The surface this binder covers, on a thioesterase from Hyphomonadaceae, is built from helices and neighbouring strands that present both hydrophobic and charged side chains.

Target sequence: MDLFLTLLMTVFRTLRGPRDSNVWDGTRYKFKLRGRDLDRDGNLLPSRVPSYIDISLINFFIQTKMSDVVRREGWVPIVLSSIQTRTQPRVPKGRLEIHTRVVGWREHYVEMWHTWSDESGAEILRSIYVTRVTAAGRKKVTGEDMLRALGEDIVDRPLSPMAARQLDDYLATREANMKAKDASKS

The starting minibinder, of 67 residues, meets it with two helices: QEDFDFYFPFLMVFINLLQDFYEILKESKRRKESPADLFDELRKLLKDAKKRTKKYEKIVEDDLNND

Structure prediction before any mutation:
Amino acid sequence: MDLFLTLLMTVFRTLRGPRDSNVWDGTRYKFKLRGRDLDRDGNLLPSRVPSYIDISLINFFIQTKMSDVVRREGWVPIVLSSIQTRTQPRVPKGRLEIHTRVVGWREHYVEMWHTWSDESGAEILRSIYVTRVTAAGRKKVTGEDMLRALGEDIVDRPLSPMAARQLDDYLATREANMKAKDASKS
Amino acid sequence: QEDFDFYFPFLMVFINLLQDFYEILKESKRRKESPADLFDELRKLLKDAKKRTKKYEKIVEDDLNND
């Protein structure tokens, strides 16, 4: 709610501009932090990271036309994990940019990066999202399905090593939990 | 299970709601639509968004139960 006006203005500004971005090059969302985004020491409030990423995602979904595709197809993305790596202890004042893009996919799992940079282009932090895409009837939607629906070339780009490890760990944990439940029933 | 699974599908519906709202306002301004007709269009848009949100919640629930 605190960023609601920023979100509304971003949607309308994005809808008035070009909507021809591809998912691999991604999209760039430029903004300035407000005084309300900072604590009393001038550090970015941790809760603002996902808030600004949500706005960058809106920009991405509109500019790539993925928002139209997911509505048309009835697809539902579900975030399984996010990993934040901060390379600077303080977020600098001035204009910032979030670069949102798809990095790779494996089956129905998609990896997205949200990279924050300052005016010089220096990276401040990166959030790596791993999502699962589903539809009615527990249908699993693959990266190939998404690329075809967008009218983009079907390319087989693997998950980054970090995202692959995270997904493998998630799947192993799920399997272990299922075995623990089965064992408790006997 | 995880709250942000529910949050992300809501974001999708919200984006499409704002896209449709933007188009309705543009068309209403161009056609000089009456305020009553505009309200009816917006009310229908909100009702459709609510229905889609419920559908998405069920899809997420089914996916998590199968997973």

All structures and binding outcomes here come from computation, not measurement. Each mutant is made from the running best, and its substitutions carry forward only if it takes that place.

## Mutant 1

Do F to V at position 8, Q to N at 19 and D to E at 20 make this a weaker binder?

Prediction: Yes, weaker. V8 keeps target P77 and V79 but loses L57 and F61, while E20 preserves the salt bridge to target R71. The shorter N19 drops its hydrogen bonds to target S67 and D68, a plausible part of the cost.

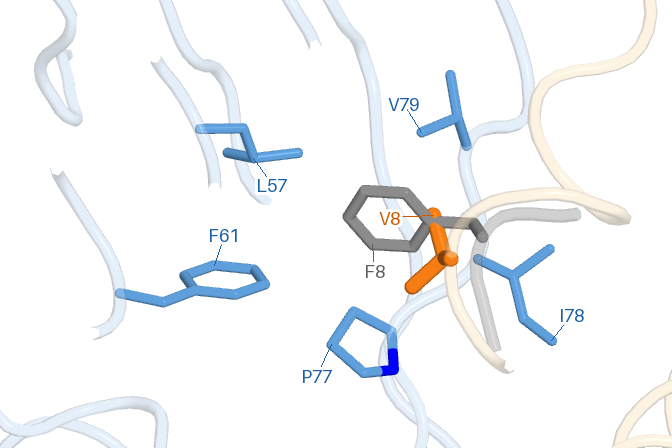
F to V at position 8, old side chain gray and new orange, with target L57, F61, P77 and V79 in blue. Only one of the repeated predictions is pictured each time, with dashes for its possible hydrogen bonds; the text follows the consensus of the predictions, so the two can differ.

## Mutant 2

What's the binding outcome of I to W at position 59 and N to E at 66?

Prediction: A reduction. W59 meets the same target V76, A135 and A136, and E66 still touches target R138 but loses its hydrogen bond. That loss or tryptophan's bulk may be responsible.

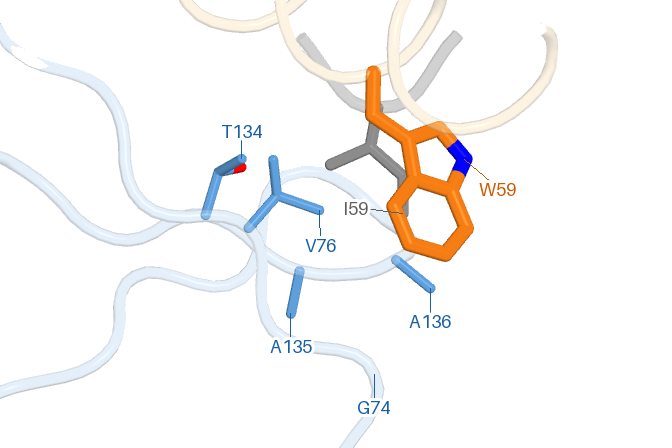
I to W at position 59, with target V76, A135 and A136.

## Mutant 3

With I to D at position 15, I to V at 59 and L to A at 64, is binding tightened or loosened?

Prediction: Greatly loosened, by the look of it. The binder cannot be placed reliably, so its new contacts are unknown. Binder I15 lies against target I58 and I62, and burying a charge there is probably expensive, though the other substitutions may contribute.

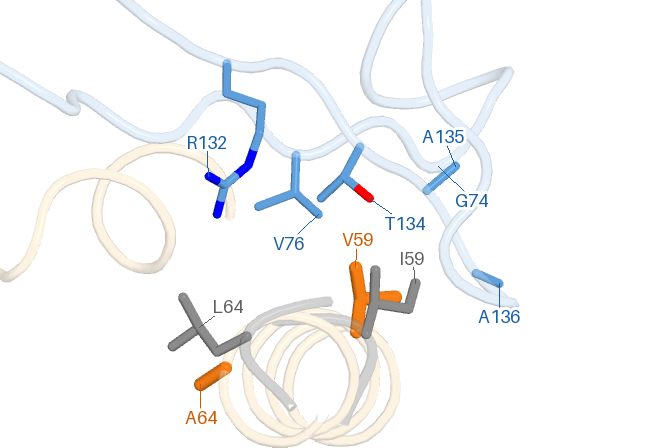
I to V at position 59 and L to A at 64, with target V76, R132 and A135.

## Mutant 4

What is your view: do L to I at position 11, N to V at 16 and N to H at 66 make the binder stick better?

Prediction: No, binding stays roughly where it was. Each keeps its target neighbours: D54 and I58 for position 11, R71 for 16, and R138 for 66. Hydrogen bonds to the target's S67 backbone and R138 disappear, suggesting neither is essential.

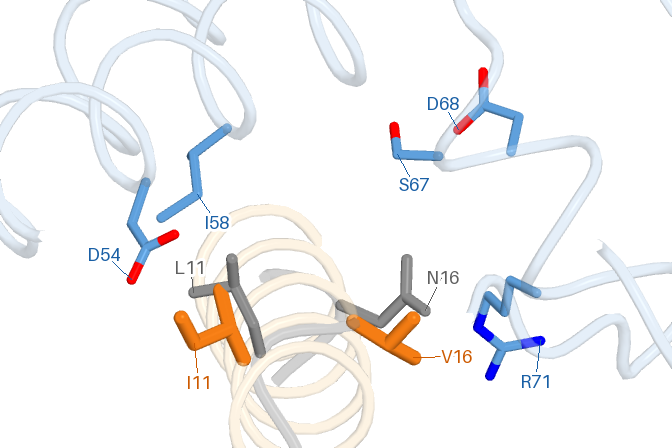
L to I at position 11 and N to V at 16, with target D54, I58, S67 and R71.

## Mutant 5

Is the mutant with Y to H at position 22, R to E at 52 and I to S at 59 an improvement over the running best?

Prediction: No, it's a large step backward. H22 keeps target F12 but loses L15 and R16, and E52 leaves target R71. S59 trades target V76, A135 and A136 for a hydrogen bond to T134. Lost hydrophobic contact on both helices is a likely cause.

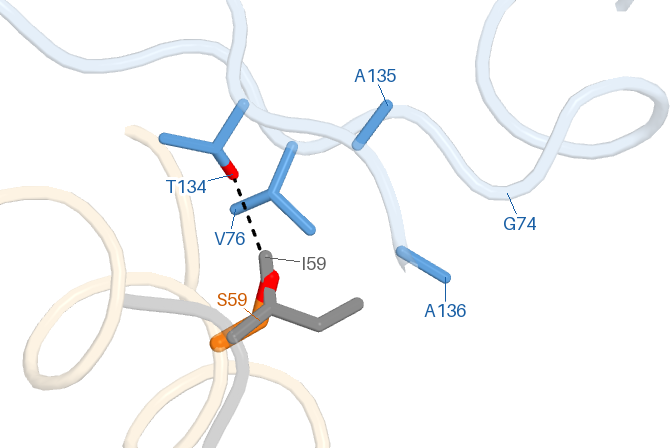
I to S at position 59, with target V76, T134, A135 and A136.

## Mutant 6

Does binding survive Y to L at position 7 and I to K at 59 intact?

Prediction: No, it weakens sharply. L7 cannot make tyrosine's hydrogen bond to target D54. K59 keeps target V76 and bonds to the G74 backbone, but leaves A135 and A136. Both look mismatched: a hydrocarbon near an acid, and a charge on a nonpolar patch.

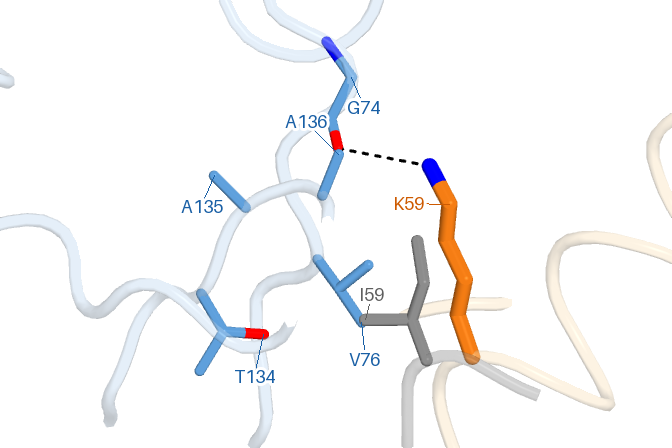
I to K at position 59, with target G74, V76, A135 and A136.

## Mutant 7

Do L to F at position 18, D to I at 20 and D to Y at 63 weaken binding?

Prediction: Yes, severely. No dependable bound arrangement emerges. Removing both acids forfeits salt bridges to target R71, R132 and K140, and phenylalanine may crowd target L8 and V11. We cannot separate these effects.

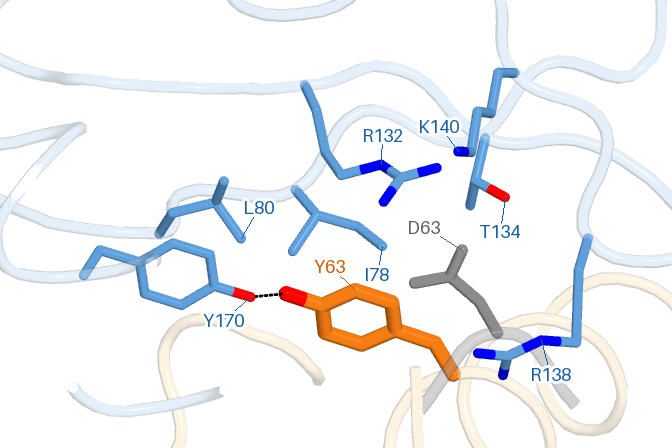
D to Y at position 63, with target R132, T134 and K140.

## Mutant 8

What happens to binding with D to P at position 5 and Y to R at 7?

Prediction: An improvement, and this becomes the running best. R7 replaces a hydrogen bond to target D54 with a salt bridge, while P5 only grazes target I78 and its neighbours. Binder F4 gains target S82, and binder F8 gains target M112 and Y129. The charge pairing is an appealing explanation, but proline may share the credit.

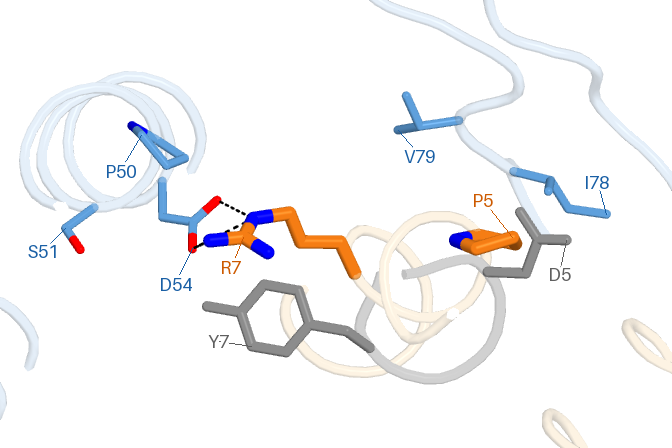
D to P at position 5 and Y to R at 7, with target D54, I78 and V79.

## Mutant 9

Do F to A at position 4, P to E at 5 and D to F at 63 tighten binding or loosen it?

Prediction: They appear to loosen it. A4 loses target V79, S82 and Y129, although E5 reaches V79. F63 lies against target I78 and L80 but gives up the R132 salt bridge and T134 hydrogen bond. The new contacts apparently cannot repay these losses.

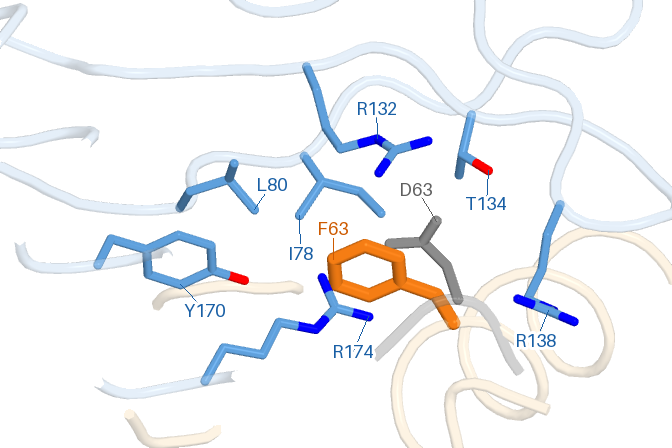
D to F at position 63, with target I78, L80, R132 and T134.

## Mutant 10

Would you expect F to L at position 8, I to L at 15 and N to H at 16 to make the binder stick better?

Prediction: Yes, binding improves, and all three carry forward. Binder L15 keeps target I58 and I62, exchanging F61 for V11 and S67. H16 retains asparagine's contacts, while binder L8 keeps only target P77 and V79. A better fit at 15 is possible, but the contacts do not clearly explain the gain.

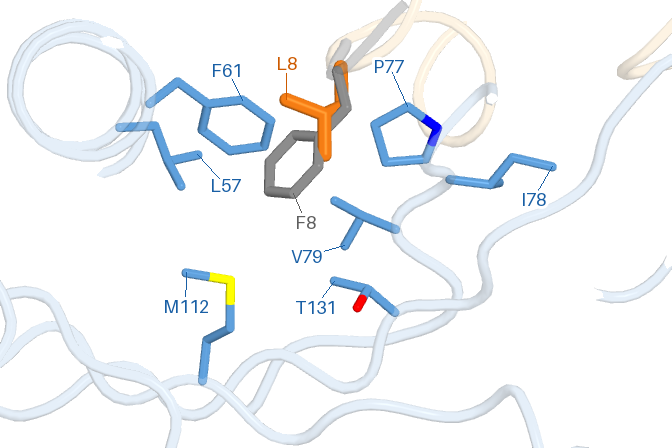
F to L at position 8, with target L57, F61, P77 and V79.

## Mutant 11

Do F to L at position 4 and Q to E at 19 improve on the running best?

Prediction: No, the mutant is on par. L4 still covers target V79 and S81. E19 gains a salt bridge to target R71 and a hydrogen bond to S67, perhaps offset by repulsion from target D68.

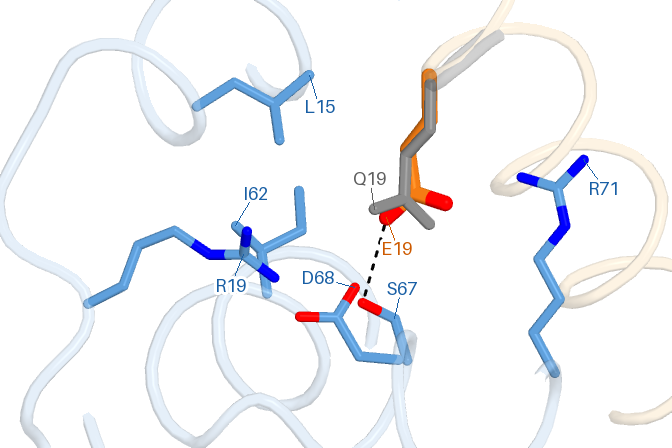
Q to E at position 19, with target S67, D68 and R71.

## Mutant 12

Does binding survive F to L at position 4, P to A at 9 and Y to T at 56?

Prediction: Yes, intact. L4 holds target V79, while A9 and T56 merely brush target V76. Close contact from positions 9 and 56 seems dispensable.

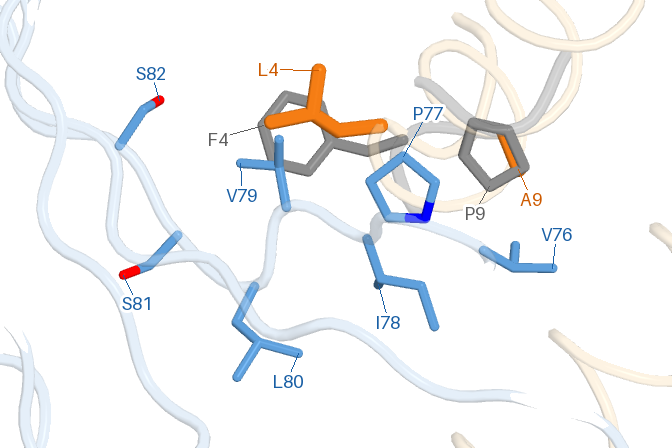
F to L at position 4 and P to A at 9, with target V76, P77 and V79.

## Mutant 13

Do L to G at position 18, Q to E at 19 and R to K at 31 make a weaker binder?

Prediction: No, a stronger one, which becomes the running best. G18 largely withdraws from target L8 and V11, E19 again pairs with target R71, and K31 makes no lasting contact. Binder L11 gains target L57, and binder F14 gains target L8. Glycine may let the helix settle differently, since the earlier E19 mutant shows no gain, but no substitution is isolated.

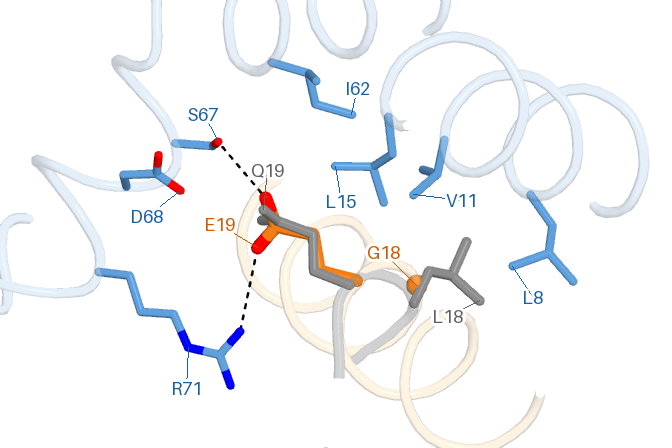
L to G at position 18 and Q to E at 19, with target L8, V11, D68 and R71.

## Mutant 14

What's the outcome for binding of M to I at position 12, E to K at 19 and L to A at 64?

Prediction: A reduction. I12 keeps target F61 and P77. K19 pairs with target D68 instead of R71, loses the S67 hydrogen bond and approaches target R19, which may repel it. A64 loses a backbone hydrogen bond with target R174, another possible cost.

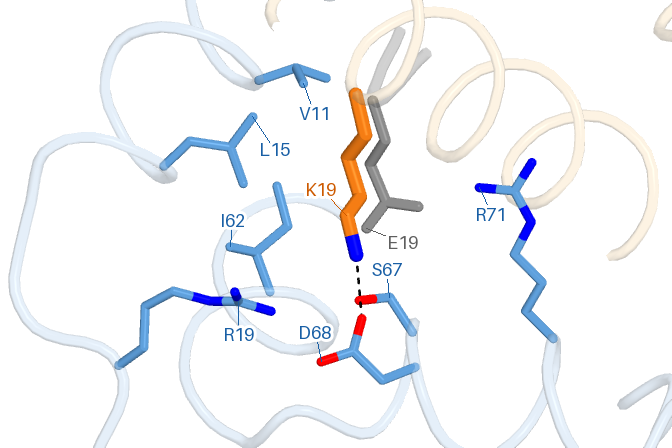
E to K at position 19, with target R19, D68 and R71.

## Mutant 15

With M to L at position 12 and R to Q at 52, is binding tightened or loosened?

Prediction: Seemingly neither. L12 keeps target F61 and P77 and adds V70, while Q52 removes a positive charge near target R71. Losses elsewhere, including binder P9's contacts with target P77 and I78, may cancel any benefit.

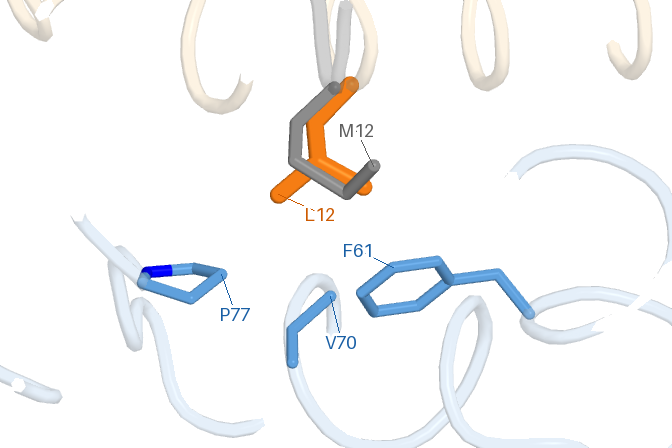
M to L at position 12, with target F61, V70 and P77.

## What the target wants

The overall best is mutant 13, which includes the substitutions of mutants 8 and 10: QEDFPFRLPFLMVFLHLGEDFYEILKESKRKKESPADLFDELRKLLKDAKKRTKKYEKIVEDDLNND

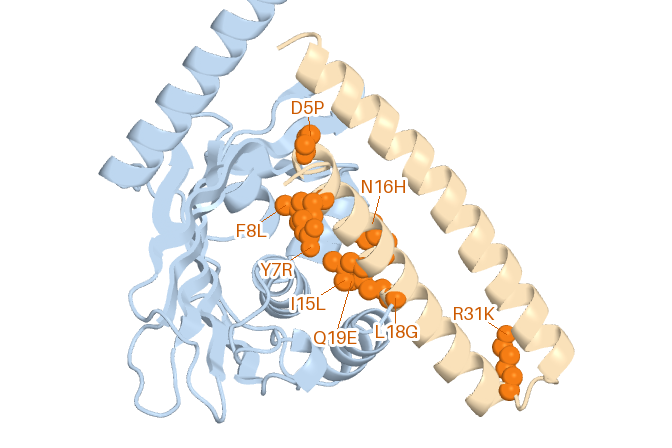
The final complex, target pale blue and binder pale orange, with side chains that differ from the start as orange spheres.

This design has a confidently modelled interface and is predicted to bind far better than the start. Because substitutions come in groups, lessons about single positions remain inferences.

On the binder's first helix, the predictions favor hydrophobic side chains at 4, 8, 11, 12 and 15, covering target I58, F61, I62, P77 and V79. Aromatics at 14, 21 and 22 cover the target helix bearing L8 and F12. Complementary charges flank this core: arginine at 7 for target D54, and acids at 19 and 20 for target R71. Position 18 can be tiny, and 9, 16, 52 and 56 tolerate change.

On the second helix, they favor isoleucine at 59 against target V76, A135 and A136, and aspartate at 63 for target R132 and T134. They argue against a charge at 15, lysine at 19, leucine at 7, alanine at 4, histidine at 22, aromatics at 63, and polar or bulky replacements at 59.